Side-chain choices for a minibinder against a Hyphomonas thioesterase

This site on a Hyphomonas thioesterase poses a mixed chemical problem. A binder has to cover greasy helical surfaces, satisfy the backbone hydrogen bonds of a strand, and accommodate the charged side chains around both.

Target sequence: MNLFLRFMIVLLSALRSPVADDPLAPTRVTVPLWRFDHAFASAVPLHRIRSFTDLATINSVIHIGLGRLIRKNGWMPIIQVEAISQSGKLTCPGKVEIITRIVGWQDNYVCYVHDILVEGEAVAVSHMLARIIGRKGAKIGIDGIAKELGAPAESPELDVTFQAMIAESETGRALAGPARDAA

Starting binder, 63 residues: GLRELFRFFYVPMVLAPFEEIEFTDEDGRVVVVRNPRSPDGDPLSDESLQRIADVTFERIRAQ

Predicted complex (target, then binder):
């Protein structure tokens, strides 16, 4: 099954679901795997998981009502950086389950954790730093958006991986020059 | 509609080009870090990606 067809299935399924009451509650995506997804190998490569975490993020964004706000305001969501660590093997599974949750936010960054499960066991974990860019590059305050969606205005405490990701992202933008960060 | 959701979510989140770098620690643990190549994504340097991987390895070792 190609990525476009998987995207359509996830999108339509999420749009048919009622908007979640709690935007911090976990969401689930089940990705069925065909023989060809293994690329004639006994295991799914770790970098293939990024396509699944993209689908899981889209599903979450729609389920919590954030997708509507992004579309209404003409915002642009970007995956800034993602780190995926393997704790088990993705050996020939019939399906992969991805449990996605927002664990915090800061400025215009949104922090996602994806737990990748095979037969109920965690085999990989993704830390995904997303960013929402406003029209003409304007900064968007996630605190206000979180409050509108029914989350606390103050973010939960971010773990050290996300703190490092944000710090490195801000350092890179500062070194690229002032015209690039015209807040 | 549905066309706008493709342009807004599918193109920038799914089809956008990415650089993927695989890092291995001294114990053979693997972390894959992906970084967008789009100018809108503000790509991180290889040194920054290494530091993020190092912090991730430190978390794993501490468990």
């Amino acid at each position: 099954m190609n990525l476009f067809l998987r995207f359509m299935i996830v999108l339509l399924s999420a749009l048919r679901s009622p908007v979640a009451d709690d935007p911090l509650a976990p969401t689930r995506v089940t990705v069925p795997l065909w023989r060809f997804d293994h690329a004639f190998a006994s295991a799914v490569p770790l970098h293939r998981i990024r396509s699944f975490t993209d689908l899981a993020t889209i599903n979450s964004v729609i389920h919590i009502g954030l997708g509507r706000l992004i579309r209404k305001n003409g915002w642009m969501p970007i995956i800034q950086v993602e780190a995926i660590s393997q704790s088990g093997k993705l050996t020939c599974p019939g399906k992969v389950e991805i449990i996605t949750r927002i664990v915090g936010w800061q400025d215009n960054y949104v922090c996602y954790v994806h737990d990748i499960l095979v037969e109920g066991e965690a085999v990989a974990v993704s830390h995904m730093l997303a960013r929402i860019i406003g029209r003409k590059g304007a900064k968007i305050g996630i605190d206000g958006i979180a409050k509108e969606l029914g989350a606390p205005a103050e973010s939960p405490e971010l773990d050290v991986t996300f703190q490092a990701m944000i710090a490195e992202s801000e350092t890179g933008r500062a070194l690229a020059g002032p015209a690039r960060d015209a807040a | 509609g549905l066309r706008e959701l493709f342009r807004f979510f599918y193109v920038p989140m799914v089809l956008a080009p990415f650089e993927e770098i695989e890092f291995t620690d001294e114990d053979g643990r693997v972390v894959v870090v992906r970084n967008p190549r789009s100018p809108d994504g503000d790509p991180l340097s290889d040194e920054s990606l290494q530091r993020i991987a190092d912090v991730t390895f430190e978390r794993i070792r501490a468990q």

The binder lays its first helix on the hydrophobic patch, pairs its second strand with the target's strand, and reaches further along the surface with a loop and a second helix. All structures and binding outcomes here are computed, not measured. Each step makes one change to the template, meaning the best design so far.

1. The change is L44A, in the binder's loop, and the predicted call is much weaker binding. Leucine rests against target E168 and S169, whereas the alanine variant cannot be placed reliably on the target. The larger side chain may help seat the loop, but there is no trustworthy structure to confirm that. L44 stays.

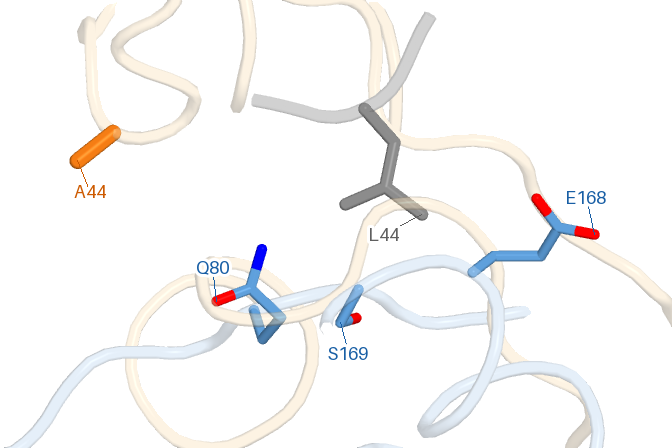
L44A overlaid on the earlier pose near target Q80, E168 and S169, with the old side chain gray, the new one orange and target residues blue. Only one of the repeated predictions is pictured each time, with dashes for its possible hydrogen bonds; a bond that most other predictions lack is treated as absent in the text.

2. Our model estimates that R34P, in the second strand, sharply diminishes binding. Arginine forms salt bridges with target D54 and E82 and pairs with the E82 backbone, despite lying near the target's positive R50. With proline, no dependable binding arrangement emerges. Proline lacks both the charge and the backbone NH, so either loss could be responsible. R34 is kept.

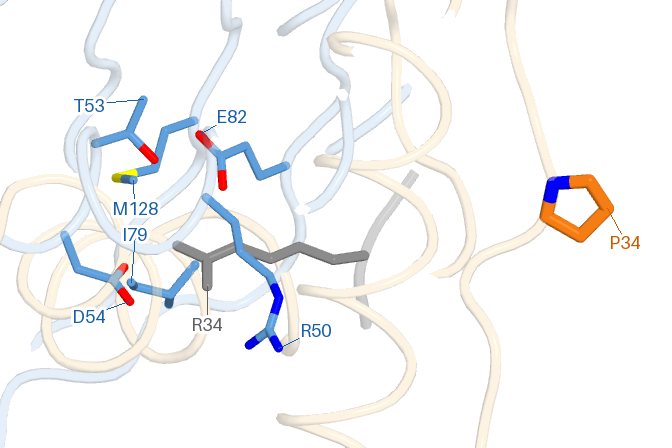
R34P superimposed on the earlier pose, with target R50, D54, I79 and E82.

3. With R51Q, in the second helix, the binder is expected to bind about as avidly as the template. Glutamine still leans on target E168 but gives up arginine's salt bridge to it. That suggests the charge pair adds little, as is common where water competes for the charges. The template is unchanged.

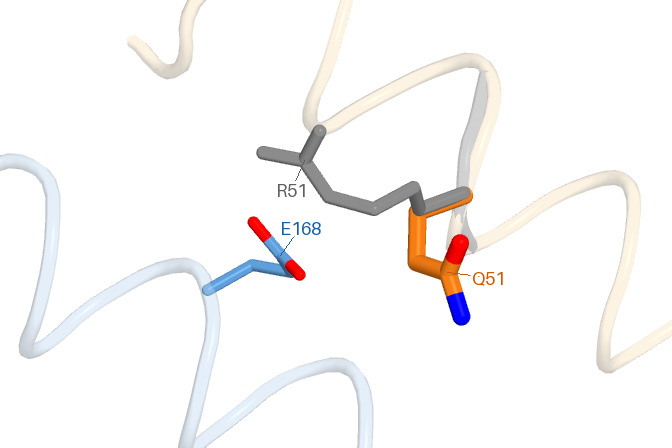
R51Q beside target E168.

4. Next is D42I, in the loop, where the prediction is enhanced binding. Aspartate makes salt bridges with target R131 and R173. Isoleucine keeps the backbone hydrogen bond to target Q80 and packs against Q80, R131, G172 and R173. Arginine has a long hydrocarbon stem, so nonpolar contact may suit this spot better than charge pairing. Contacts also shift elsewhere: binder P12 meets target M76, while binder L44 leaves target E168 and S169, so those L44 contacts alone probably don't explain step 1. D42I enters the template.

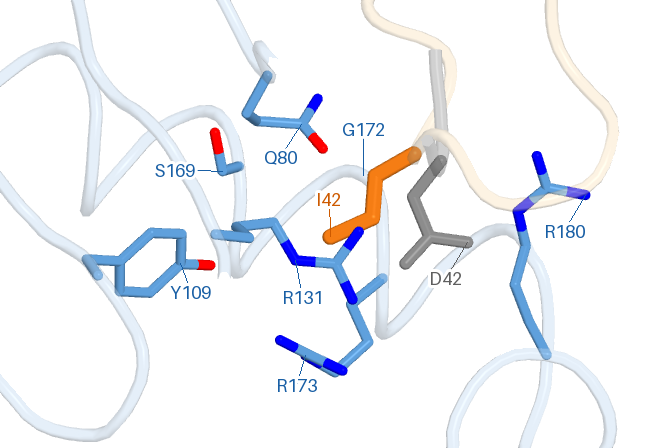
D42I among target Q80, R131, G172 and R173.

5. By our model's estimate, I42W diminishes binding. Tryptophan retains the backbone bond to target Q80 and reaches target Y109, but loses contact with G172. Binder M13 also comes away from target I79. Since isoleucine outranks both aspartate and tryptophan, this loop position seems to prefer a nonpolar group of moderate size. I42 stays.

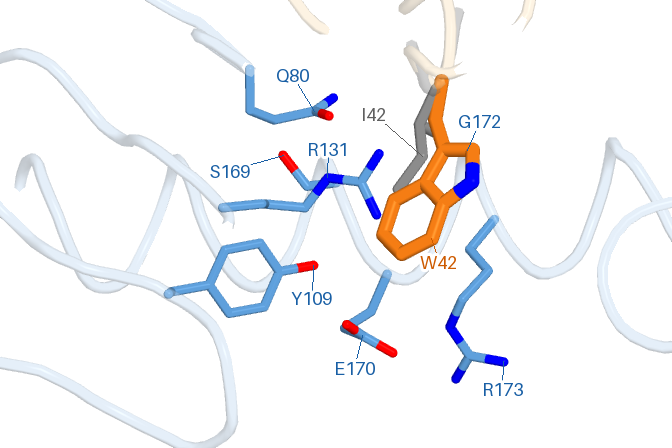
I42W with target Q80, Y109, R131, G172 and R173.

6. The binder carrying D40L, also in the loop, is predicted to match the template. Both residues touch target M76 and I78 and hydrogen-bond through their backbone to target R131. Leucine adds contact with target I133, but some packing disappears elsewhere, including binder F9 against target G67. These effects may cancel, and the change is not kept.

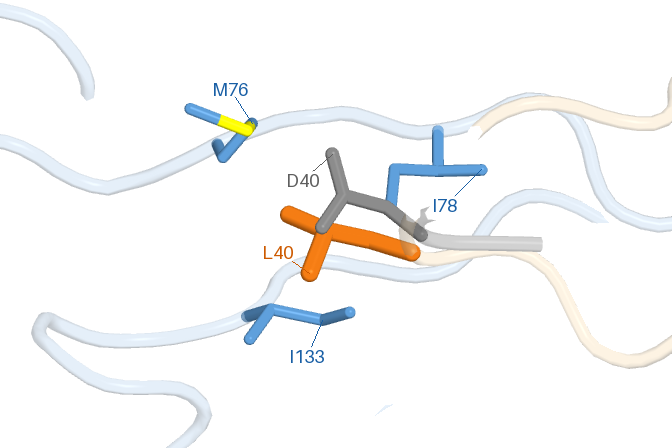
D40L next to target M76, I78 and I133.

7. For S38N, the computed call is no real effect on binding. This loop serine has no persistent contact with the target, and asparagine only grazes target I78, probably too lightly to matter. S38 remains.

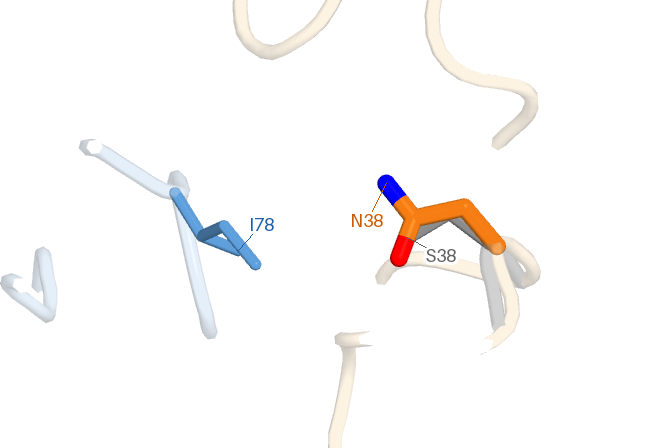
S38N near target I78.

8. Our model estimates that P36N, at the end of the second strand, boosts binding. Proline simply sits against target I79 and Q80. Asparagine hydrogen-bonds to the I79 backbone and pairs its own backbone with that of Q80, while binder N35 gains a bond to Q80 as well. Replacing proline frees a backbone NH, which plausibly lets the strand pairing extend, although the side chain may contribute too. P36N joins D42I in the template.

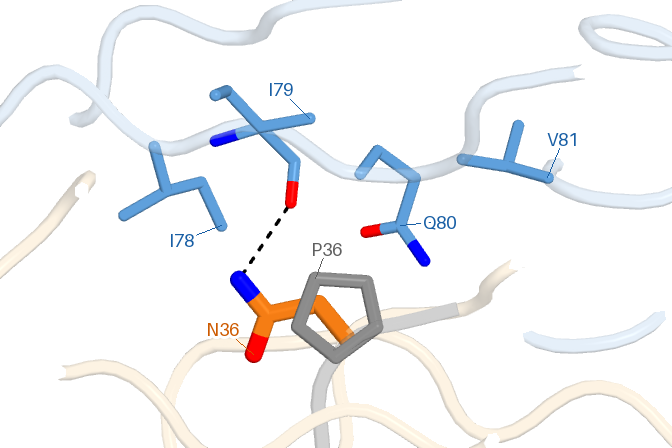
P36N alongside target I78, I79, Q80 and V81.

9. With R37K, the binder is expected to hold on about as well as the template. Neither side chain makes lasting contact with the target from this loop position, and the positive charge is preserved, so there is apparently little to gain or lose. R37 stays.

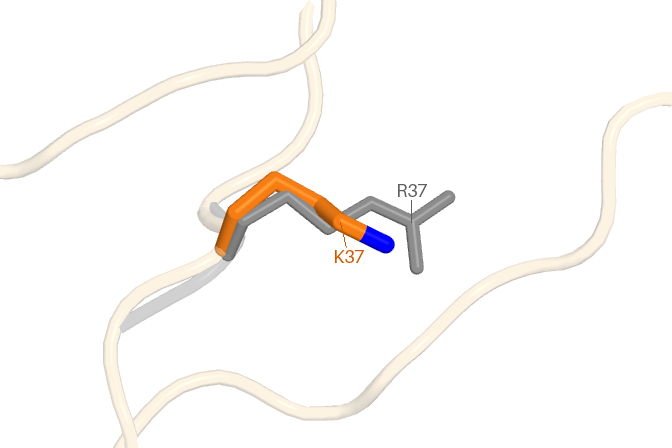
R37K, with no target residue close enough to draw.

10. Now take F8I, in the first helix, for which the predicted call is stronger binding. Phenylalanine only brushes target R71, W75 and P77, whereas isoleucine settles against R71. Binder F6 also picks up target F7, and the backbone of binder P39 bonds to target R180. The smaller side chain may let the helix seat better, though the contacts don't single out a cause. F8I is carried forward.

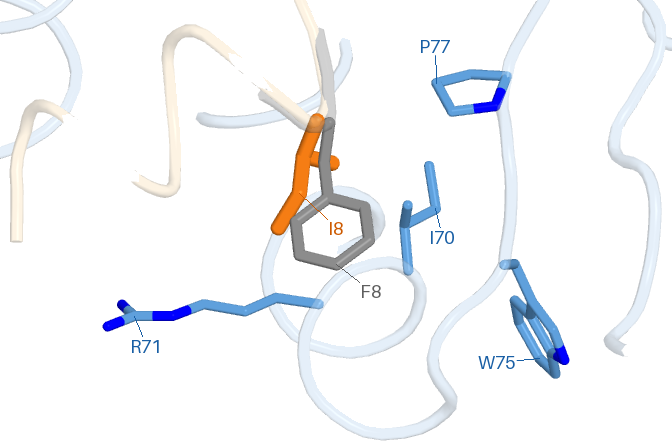
F8I with target I70, R71, W75 and P77.

11. Our model finds binding essentially unchanged by V14K, in the first helix. Valine contacts target L3 and D54, while lysine just skims L3 and forms no salt bridge with D54. Nearby, binder F9 trades target G67 and I70 for target F7, so repacking may absorb the change. V14 is retained.

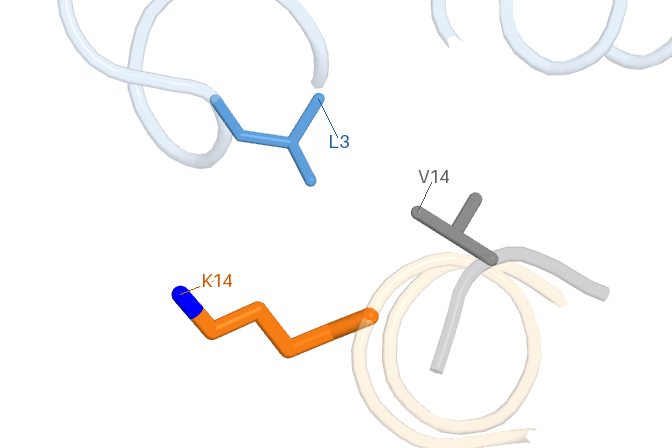
V14K near target L3, with the old binder overlaid on the new pose.

12. The F6I binder is predicted to bind as tightly as the template. Phenylalanine in this first-helix position lies against target F4 and F7, and isoleucine keeps only F4. Binder F9 gains contact with target F7, and the ring at position 6 appears dispensable. The template keeps F6.

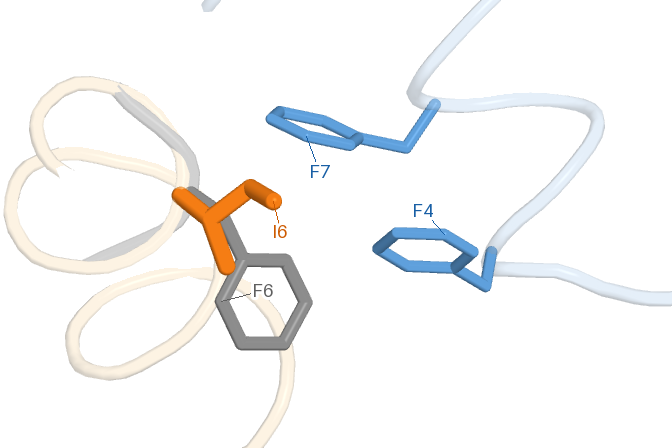
F6I facing target F4 and F7.

13. At the same position comes F6A, and the prediction is no appreciable shift in binding. Even alanine touches both target F4 and F7. Together with step 12, this suggests that the helix lies close enough for a small side chain to serve, with extra bulk adding little. The change is not adopted.

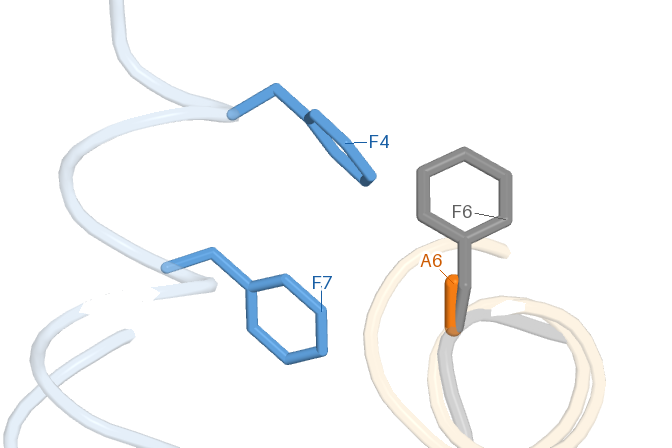
F6A beside target F4 and F7.

14. Our model estimates that N35T, in the second strand, leaves binding about where it is. Asparagine hydrogen-bonds to target Q80, and threonine bonds to that residue's backbone. One polar contact seems to stand in for the other, and N35 stays.

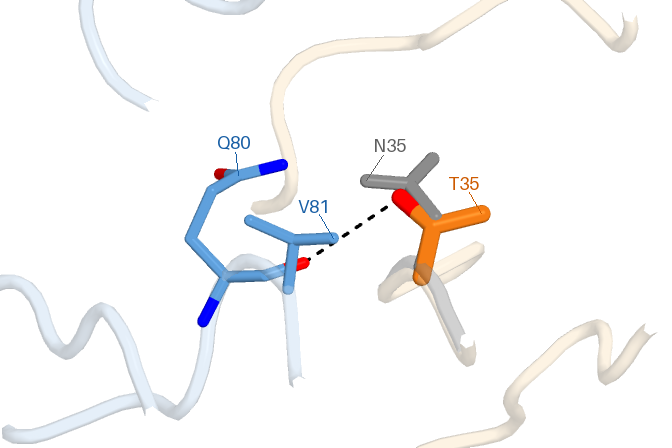
N35T with target Q80 and V81.

15. With Y10F, in the first helix, expected binding is level with the template's. The ring still lies against target F4 and F7 and now reaches target L3 too. The tyrosine hydroxyl therefore looks unnecessary on this greasy patch, but removing it brings no clear gain. Y10 remains.

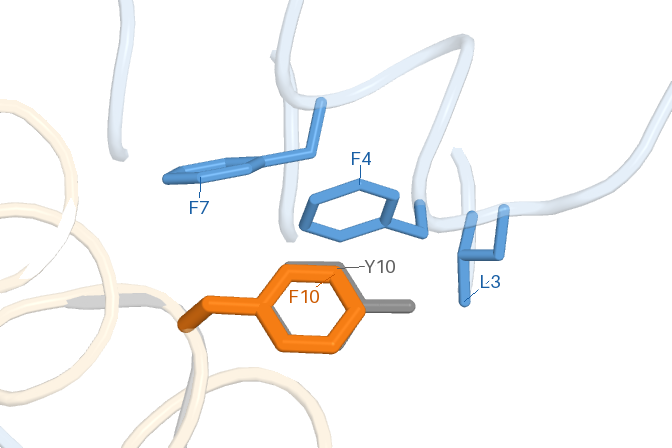
Y10F among target L3, F4 and F7.

16. For V55H, in the second helix, the predicted call is similar binding. Valine covers target V160 and A164, while histidine retains only A164. Elsewhere, binder V30 loses its backbone pairing with target Q86, and binder R59 gains contact with target H127. The contacts don't make clear why this comes out even. V55 stays.

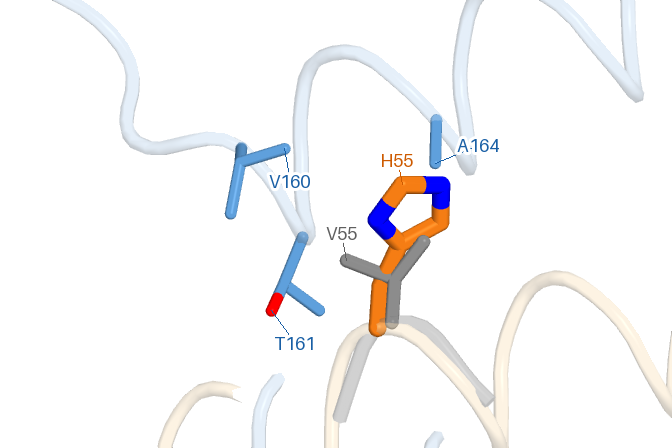
V55H near target V160, T161 and A164.

17. Our model suggests that E4D, in the first helix, makes little difference to binding. Glutamate both lies against target R71 and forms a salt bridge with it. The shorter aspartate keeps only the bridge, so the extra packing appears to be worth little. E4 is kept.

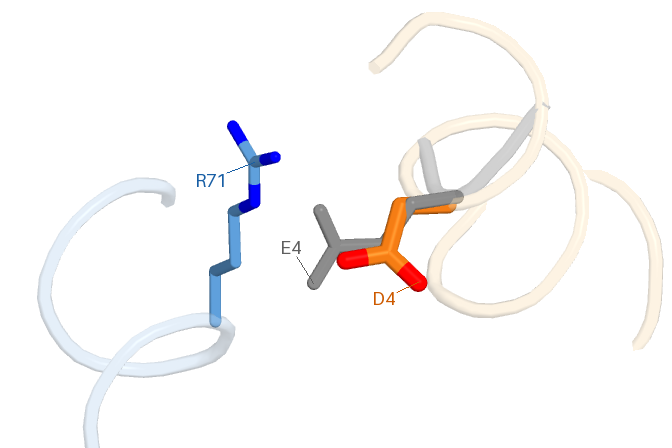
E4D beside target R71.

The best design overall is the template from step 10, carrying F8I/P36N/D42I. It is predicted to bind far better than the start, and its interface is modelled with confidence.

Final sequence: GLRELFRIFYVPMVLAPFEEIEFTDEDGRVVVVRNNRSPDGIPLSDESLQRIADVTFERIRAQ

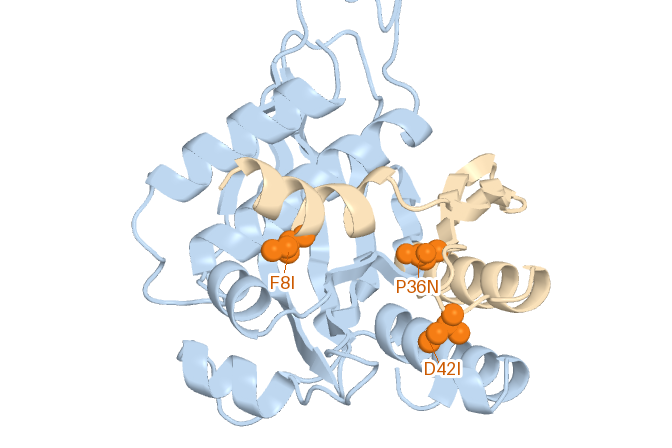
The whole final complex, with the target pale blue, the binder pale orange and the F8I/P36N/D42I side chains as orange spheres.

So what does this target want? Along its strand, the predictions favor backbone pairing from binder V30, V32, R34 and N36 to target Q86, I84, E82 and Q80, respectively. They favor keeping arginine at 34, where it meets target D54 and E82, and avoiding proline at both 34 and 36. In the binder's loop, they favor a medium-sized hydrophobe at 42, with isoleucine ahead of aspartate or tryptophan, and strongly prefer leucine to alanine at 44.

On the binder's first helix, the predictions favor isoleucine over phenylalanine at 8, against target R71. Binder L2, L5, F9 and M13 cover the hydrophobic patch in the model, though no step tests them, and either tyrosine or phenylalanine serves at 10. The changes tried at binder positions 4, 6, 14, 35, 37, 38, 40, 51 and 55 make little predicted difference. Overall, the predicted gains go with extended backbone pairing and well-fitted nonpolar side chains, even beside the target's arginines.